The chemical problem at this site was to cover exposed tryptophan rings while satisfying the charged and polar groups around them. The target was a thioredoxin from Planctomicrobium piriforme, and the binder was a 71-residue helical minibinder. All structures and binding outcomes described here were computed, not measured.

Target sequence: MPPKWRPSTPPVTTKTMAEILRFNSALFVHFWADWDGNDPVLDRTIQQLMPEFEWRVRFFSCETDNKENWELLQRLNLKTVSSTSVLFLPNRHPRVIFGCQPLGVLSEELKRCLAGQISIESENRKTFSRELNIPLDWLTRPI

Starting binder: NPGETPEQRRRRMRDGAQMIKLRDRMNRIKDQIQEAKKSGSEAAKARIAALERELDRVFAEFKATKERFFQ

Predicted structure:
Amino acid sequence: MPPKWRPSTPPVTTKTMAEILRFNSALFVHFWADWDGNDPVLDRTIQQLMPEFEWRVRFFSCETDNKENWELLQRLNLKTVSSTSVLFLPNRHPRVIFGCQPLGVLSEELKRCLAGQISIESENRKTFSRELNIPLDWLTRPI
Amino acid sequence: NPGETPEQRRRRMRDGAQMIKLRDRMNRIKDQIQEAKKSGSEAAKARIAALERELDRVFAEFKATKERFFQ
Repeated sequence: MPPKWRPSTPPVTTKTMAEILRFNSALFVHFWADWDGNDPVLDRTIQQLMPEFEWRVRFFSCETDNKENWELLQRLNLKTVSSTSVLFLPNRHPRVIFGCQPLGVLSEELKRCLAGQISIESENRKTFSRELNIPLDWLTRPI
Repeated sequence: NPGETPEQRRRRMRDGAQMIKLRDRMNRIKDQIQEAKKSGSEAAKARIAALERELDRVFAEFKATKERFFQ
């Protein structure tokens, strides 16, 4: 049996996410599925993105078809998804970026979020990116 | 997929479509479990147990379909 494809970034699970977030750093998490042909393309784009941001953003991946991760997806109000990225910033609502976006789009979106700008929600930006409408203490709330 | 016959491709596409349907069904069951958890009644506990058994069954079918998809 040939090995399944996996993203290049380290895995994160529901269990390890709390520990990672305690370091009060920005996290970029690629949510992926092994049957989704867009996820290898997105991973290659993320690899190109990392050199500009890895000194301030930690990059991870989360397999959405793994039952261990279903609580995390539920807390984020993200059902089983693929080809999706979420940016976590300290004391900010997480931001979801849908789909296999080009490098320039991802880079500009990260720059906007990291600069702390009050986001202007242009019609074009809304086609691929939105703030997750969840409480700021989403990870620790009882469910 | 190199070397794949038209019939093998049709089977693969069918399995891919089935995986999506099963994933959607699992998501609906997860929603139903979360809604039922809002009540503490004995009826709700019984419904949660039944939903969890159905979720396990659908997940097993999903895994089997995924194995076929990657063959």

Two binder helices lay against the target's Trp35, in a loop, and Trp70, in a helix. Each design was made from the baseline, meaning the best sequence so far, and compared with it.

The first design was R23K/K30E/L55F. Binder Arg23 had packed against target Trp35, Thr80 and Val81, hydrogen-bonded to Thr64 and the Val81 backbone, and formed a salt bridge with Asp65. Binder Lys30 and Leu55 had touched target Trp70, with Lys30 also hydrogen-bonding to Thr80. Predicted binding was reduced, and no reliable pose emerged. Lysine keeps the charge but lacks arginine's broad array of hydrogen-bond donors, which may have mattered, though any of the substitutions could have been responsible.

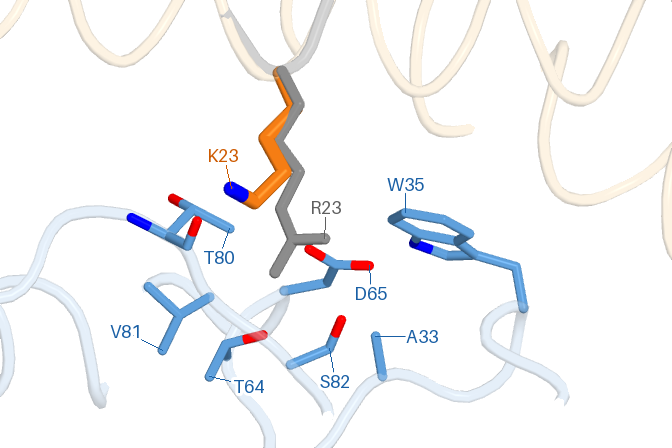
R23K overlaid on the earlier pose near target Trp35, Thr64 and Asp65, with the old side chain gray, the new one orange and target residues blue. Each close-up shows one of several predicted models, with close polar atoms joined by dashes; the description keeps to bonds found in a majority of the models.

R23E/K30S/F70Y changed the same two basic residues along with binder Phe70, which had rested on target Asp34 and Trp35. Predicted affinity decreased, and the binder could not be placed with confidence. Glutamate at binder position 23 would face target Asp65, plausibly turning attraction into repulsion.

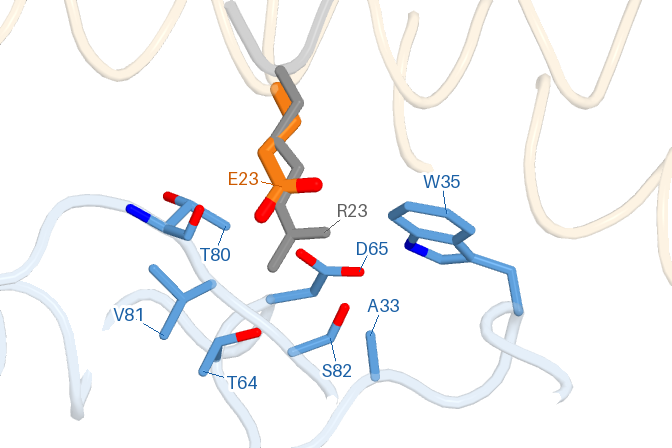
R23E overlaid on the earlier pose, with target Thr64, Asp65 and Val81.

I20T/R23P replaced binder Ile20, which had leaned on target Trp35, and the adjacent turn's Arg23. The result was reduced predicted binding with no dependable pose. Proline can neither pair with target Asp65 nor donate a helical backbone hydrogen bond, and threonine offers an indole less nonpolar surface than isoleucine does.

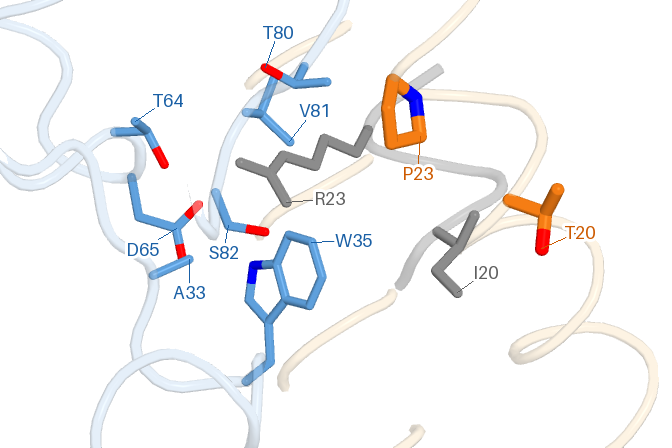
R23P and I20T beside target Trp35, Thr64 and Asp65.

In M19F/D31N/F70L, the binder's Met19 and Phe70 had both touched target Trp35, while its Asp31 had paired with target Lys79. Predicted binding was reduced, leaving the pose uncertain. Reshaping the cover on Trp35 and neutralizing a salt bridge were both possible causes.

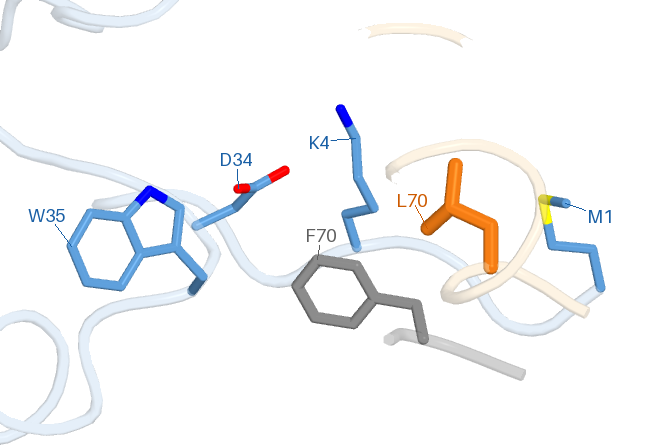
F70L overlaid on the earlier pose near target Lys4, Asp34 and Trp35.

R23K/L55F/F62A altered binder Arg23, Leu55 on target Trp70, and Phe62, which had lain against target Asp65. Predicted affinity fell, and no credible complex formed. Asp65 stood to lose both its arginine partner and its aromatic neighbor, although a bulkier residue at binder position 55 might also have crowded Trp70.

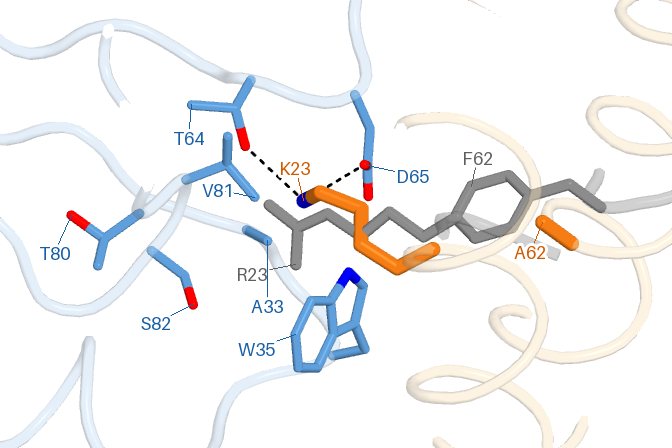
R23K and F62A near target Trp35, Thr64 and Asp65.

Next came R9F/A17P/M19L in the binder's first helix. Arg9 and Ala17 had made no lasting target contact, and Met19 had packed against target Trp35. Predicted binding was improved, and this became the baseline. Leu19 stayed on Trp35, which binder Phe62 and Lys66 now also touched, while Phe9 and Pro17 remained off the interface. Leucine may have fitted the ring better, or the other substitutions may have shifted the helix.

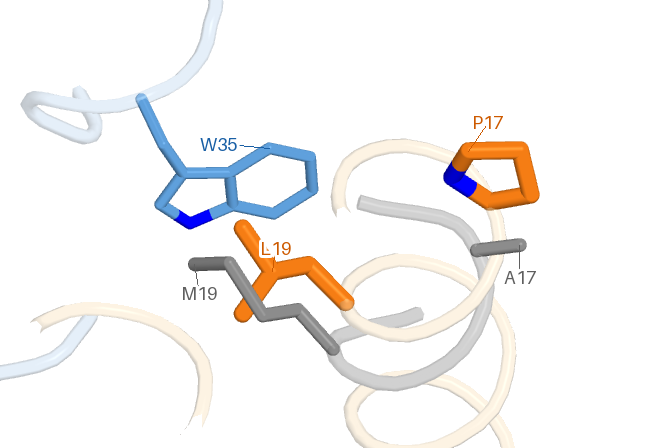
M19L and A17P with target Trp35.

L19M/R23A/K30L restored methionine where binder Leu19 had met target Trp35. In this baseline, binder Arg23 had touched target Trp35 and Thr80 and hydrogen-bonded to Ser82, while Lys30 had contacted Trp70 and Thr80. Predicted affinity decreased sharply, with no trustworthy pose. Methionine had been compatible with the starting complex, so the loss of the two long polar side chains seemed the likelier cause.

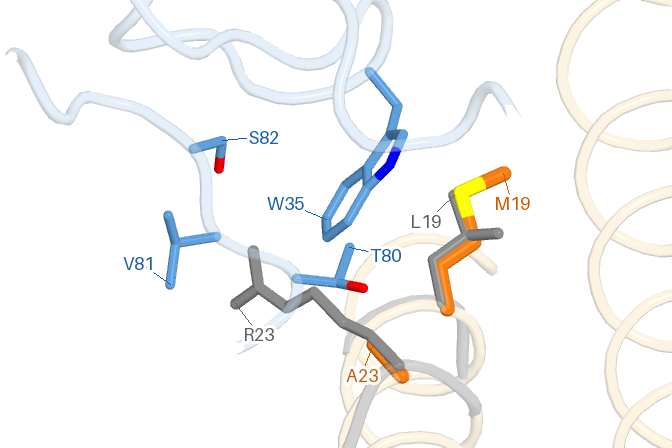
R23A and L19M overlaid on the earlier pose, with target Trp35, Thr80 and Ser82.

With N27T/L55M/F59E, the substitutions spanned both helices. Binder Asn27 had packed against target Lys79 and Thr80 and hydrogen-bonded to the latter, Leu55 had touched Trp70, and Phe59 had covered Lys67 and Trp70. Predicted binding was greatly reduced, and the placement became unreliable. A carboxylate in place of the phenyl ring probably made a poor cover for the tryptophan, even with a target lysine nearby.

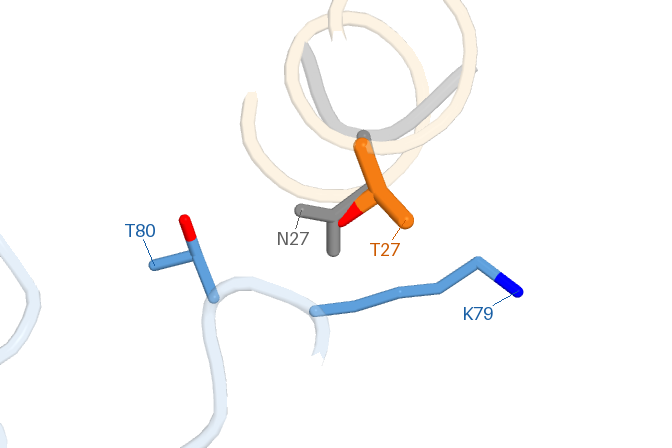
N27T overlaid on the earlier pose beside target Lys79 and Thr80.

Q8E/D15L/D24L changed three residues of the binder's first helix, none of which had steadily touched the target. Predicted affinity increased, so all three were carried into the baseline. The new side chains made no steady contacts either. However, binder Arg23 left target Trp35 and regained the Asp65 salt bridge and Val81 packing, adding a hydrogen bond to the Thr64 backbone. Binder Asn27 lost its packing on target Lys79 and a hydrogen bond to Thr80. The effect was presumably indirect, perhaps because leucine favors a helix more than aspartate does.

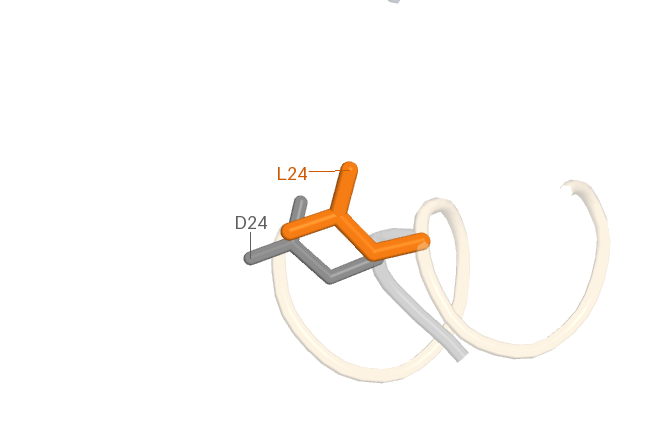
D24L, with no target residue close enough to be drawn.

D56S/K66A/F70W lay along the binder's second helix. Asp56 had paired with target Lys67, Lys66 had bridged target Asp34 and Asp65 while touching Trp35, and Phe70 had packed on target Lys4, Asp34 and Trp35. A large reduction in predicted binding followed, without a convincing pose. Removing those charge pairs was a plausible cause, as was the larger ring.

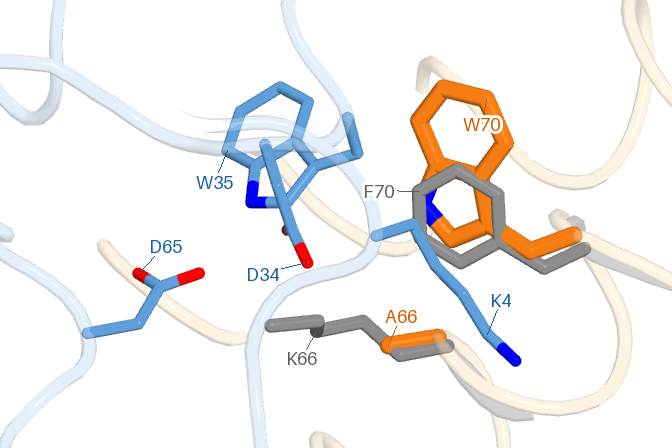
F70W and K66A overlaid on the earlier pose near target Asp34, Trp35 and Asp65.

Q34H/F70W combined the same replacement of binder Phe70 with one at binder Gln34, which had rested against target Gln74. Predicted affinity decreased steeply, although a pose was still obtained. The new histidine hydrogen-bonded to target Gln74 and touched Ile143. The new tryptophan kept target Asp34 and Trp35 but lost Lys4, which now sat near the like charge of binder Lys66, and binder Glu67 lost target Met1. The indole may have disturbed the target's N-terminal segment, though the histidine could not be ruled out.

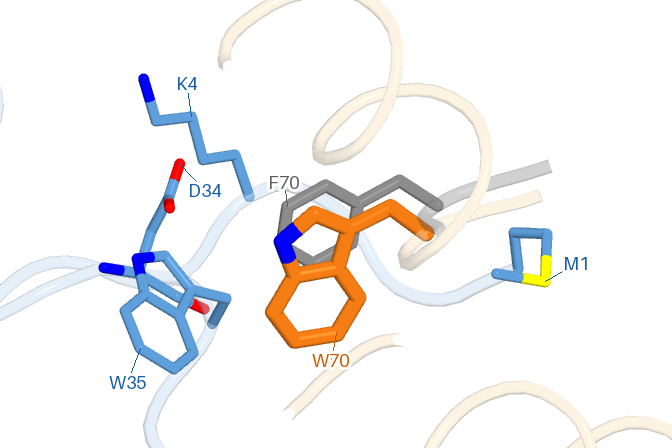
F70W with target Met1, Lys4, Asp34 and Trp35.

R23I/D31N/F70N replaced binder Arg23 at target Thr64, Asp65 and Val81, binder Asp31 at target Lys79, and binder Phe70 at target Lys4, Asp34 and Trp35. Predicted binding was much reduced, and no pose was well supported. Isoleucine could not supply arginine's polar bonds, and a small amide would probably leave Trp35 more exposed.

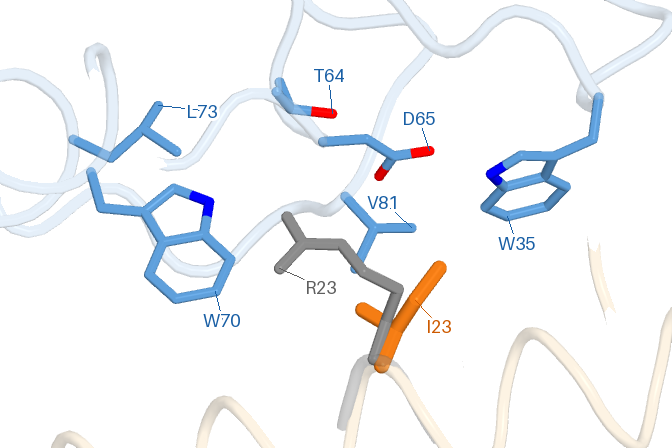
R23I overlaid on the earlier pose near target Thr64, Asp65 and Val81.

F62W/F69Y exchanged two binder aromatics, Phe62 against target Asp65 and Phe69 against target Trp35. Predicted affinity dropped markedly, and the complex was left unresolved. No contacts were available to explain this, but the added bulk or polarity may have been hard to accommodate.

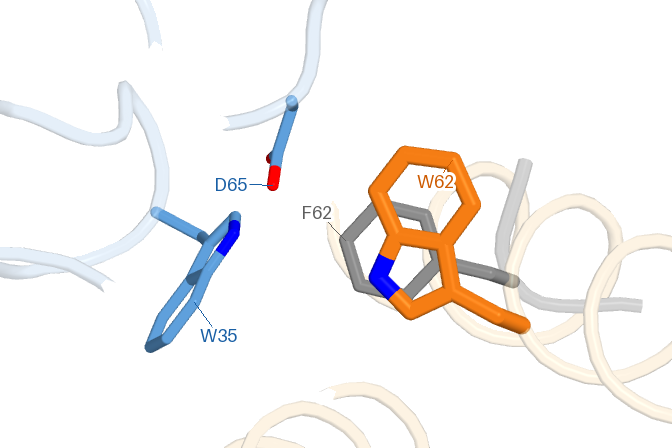
F62W beside target Trp35 and Asp65.

In R23H/Q34H/K66M, binder Arg23 and Lys66 had both formed salt bridges with target Asp65, Lys66 had also engaged Asp34 and Trp35, and binder Gln34 had touched target Gln74. Predicted binding was strongly reduced, with no reliable placement. Methionine is uncharged and histidine mostly so, which likely left the target's acidic pair without partners.

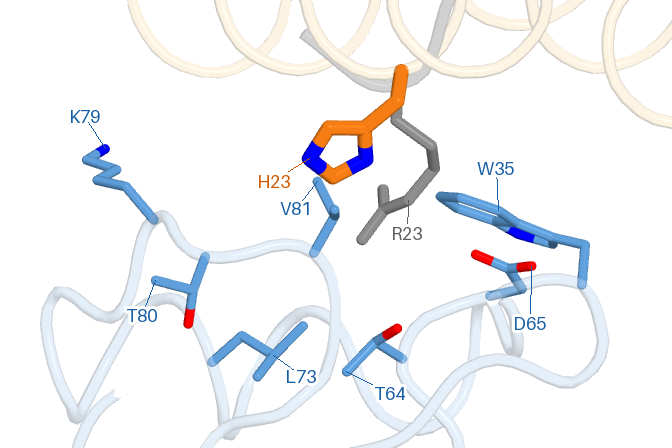
R23H overlaid on the earlier pose near target Thr64, Asp65 and Val81.

L19S/N27M/F59Y altered binder Leu19 on target Trp35, Asn27 at its hydrogen bond to the target Lys79 backbone, and Phe59 on target Lys67 and Trp70. Predicted affinity decreased substantially, and the pose was again in doubt. Serine would cover little of Trp35, and the tyrosine hydroxyl might have lacked room or a partner.

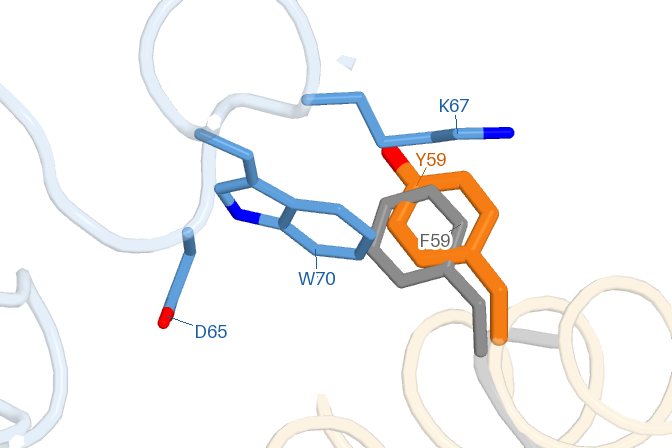
F59Y overlaid on the earlier pose, with target Asp65, Lys67 and Trp70.

M26L/K30Y changed binder Met26 and Lys30, both of which had packed against target Trp70. Predicted binding was improved, making this the baseline. Leu26 stayed on Trp70, while Tyr30 spread across target Trp70, Glu71 and Gln74 and hydrogen-bonded to the Glu71 backbone. Binder Arg23 also reached Trp70, and Asn27 gave up its bond to the Lys79 backbone. Tyrosine's broad ring and hydroxyl probably suited this partly polar helix face, though its contribution was not separated from the leucine's.

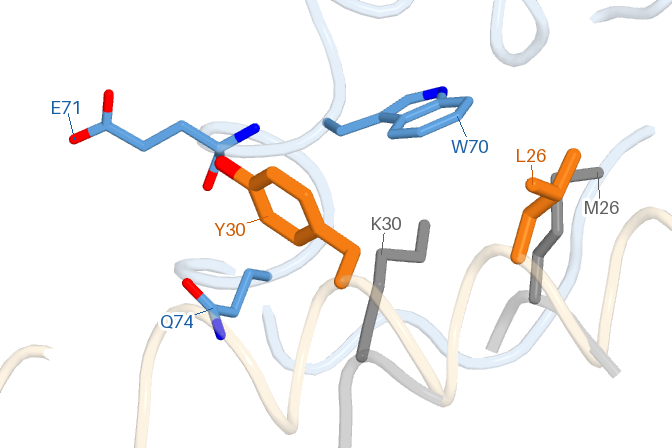
K30Y and M26L with target Trp70, Glu71 and Gln74.

That design was the best overall, carrying Q8E/R9F/D15L/A17P/M19L/D24L/M26L/K30Y. Its predicted binding was greatly improved over the start, and its interface was modelled with confidence.

Final binder: NPGETPEEFRRRMRLGPQLIKLRLRLNRIYDQIQEAKKSGSEAAKARIAALERELDRVFAEFKATKERFFQ

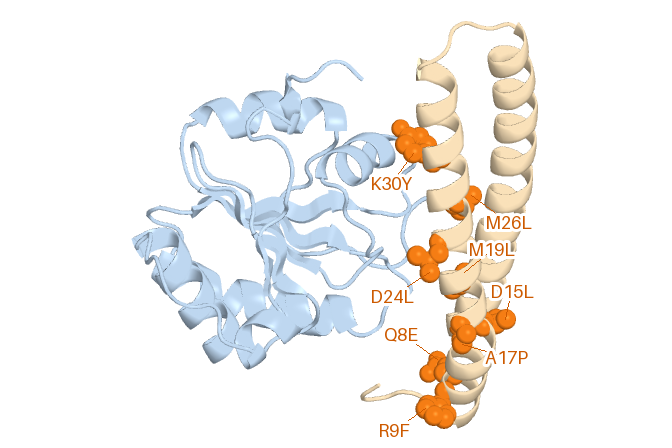
The final complex, with the target pale blue, the binder pale orange and side chains that differ from the start as orange spheres.

Overall, the predictions favored nonpolar cover for both target tryptophans. Trp35 was served by binder Leu19, Ile20, Phe69 and Phe70, and Trp70 by Leu26, Tyr30, Leu55 and Phe59, with the tyrosine also reaching the target's Glu71 backbone. They favored long cations, binder Arg23 and Lys66, at the target's acidic Asp34 and Asp65 patch, with Phe62 alongside. At the rim, binder Asp56 paired with target Lys67, and binder Gln34 lay against target Gln74.

The changes to avoid, according to the predictions, were replacing Arg23, neutralizing Lys66, and making the binder's interface phenylalanines smaller, larger or more polar. Every design that did so had reduced predicted binding, but each carried several substitutions, so these preferences were inferred from combinations.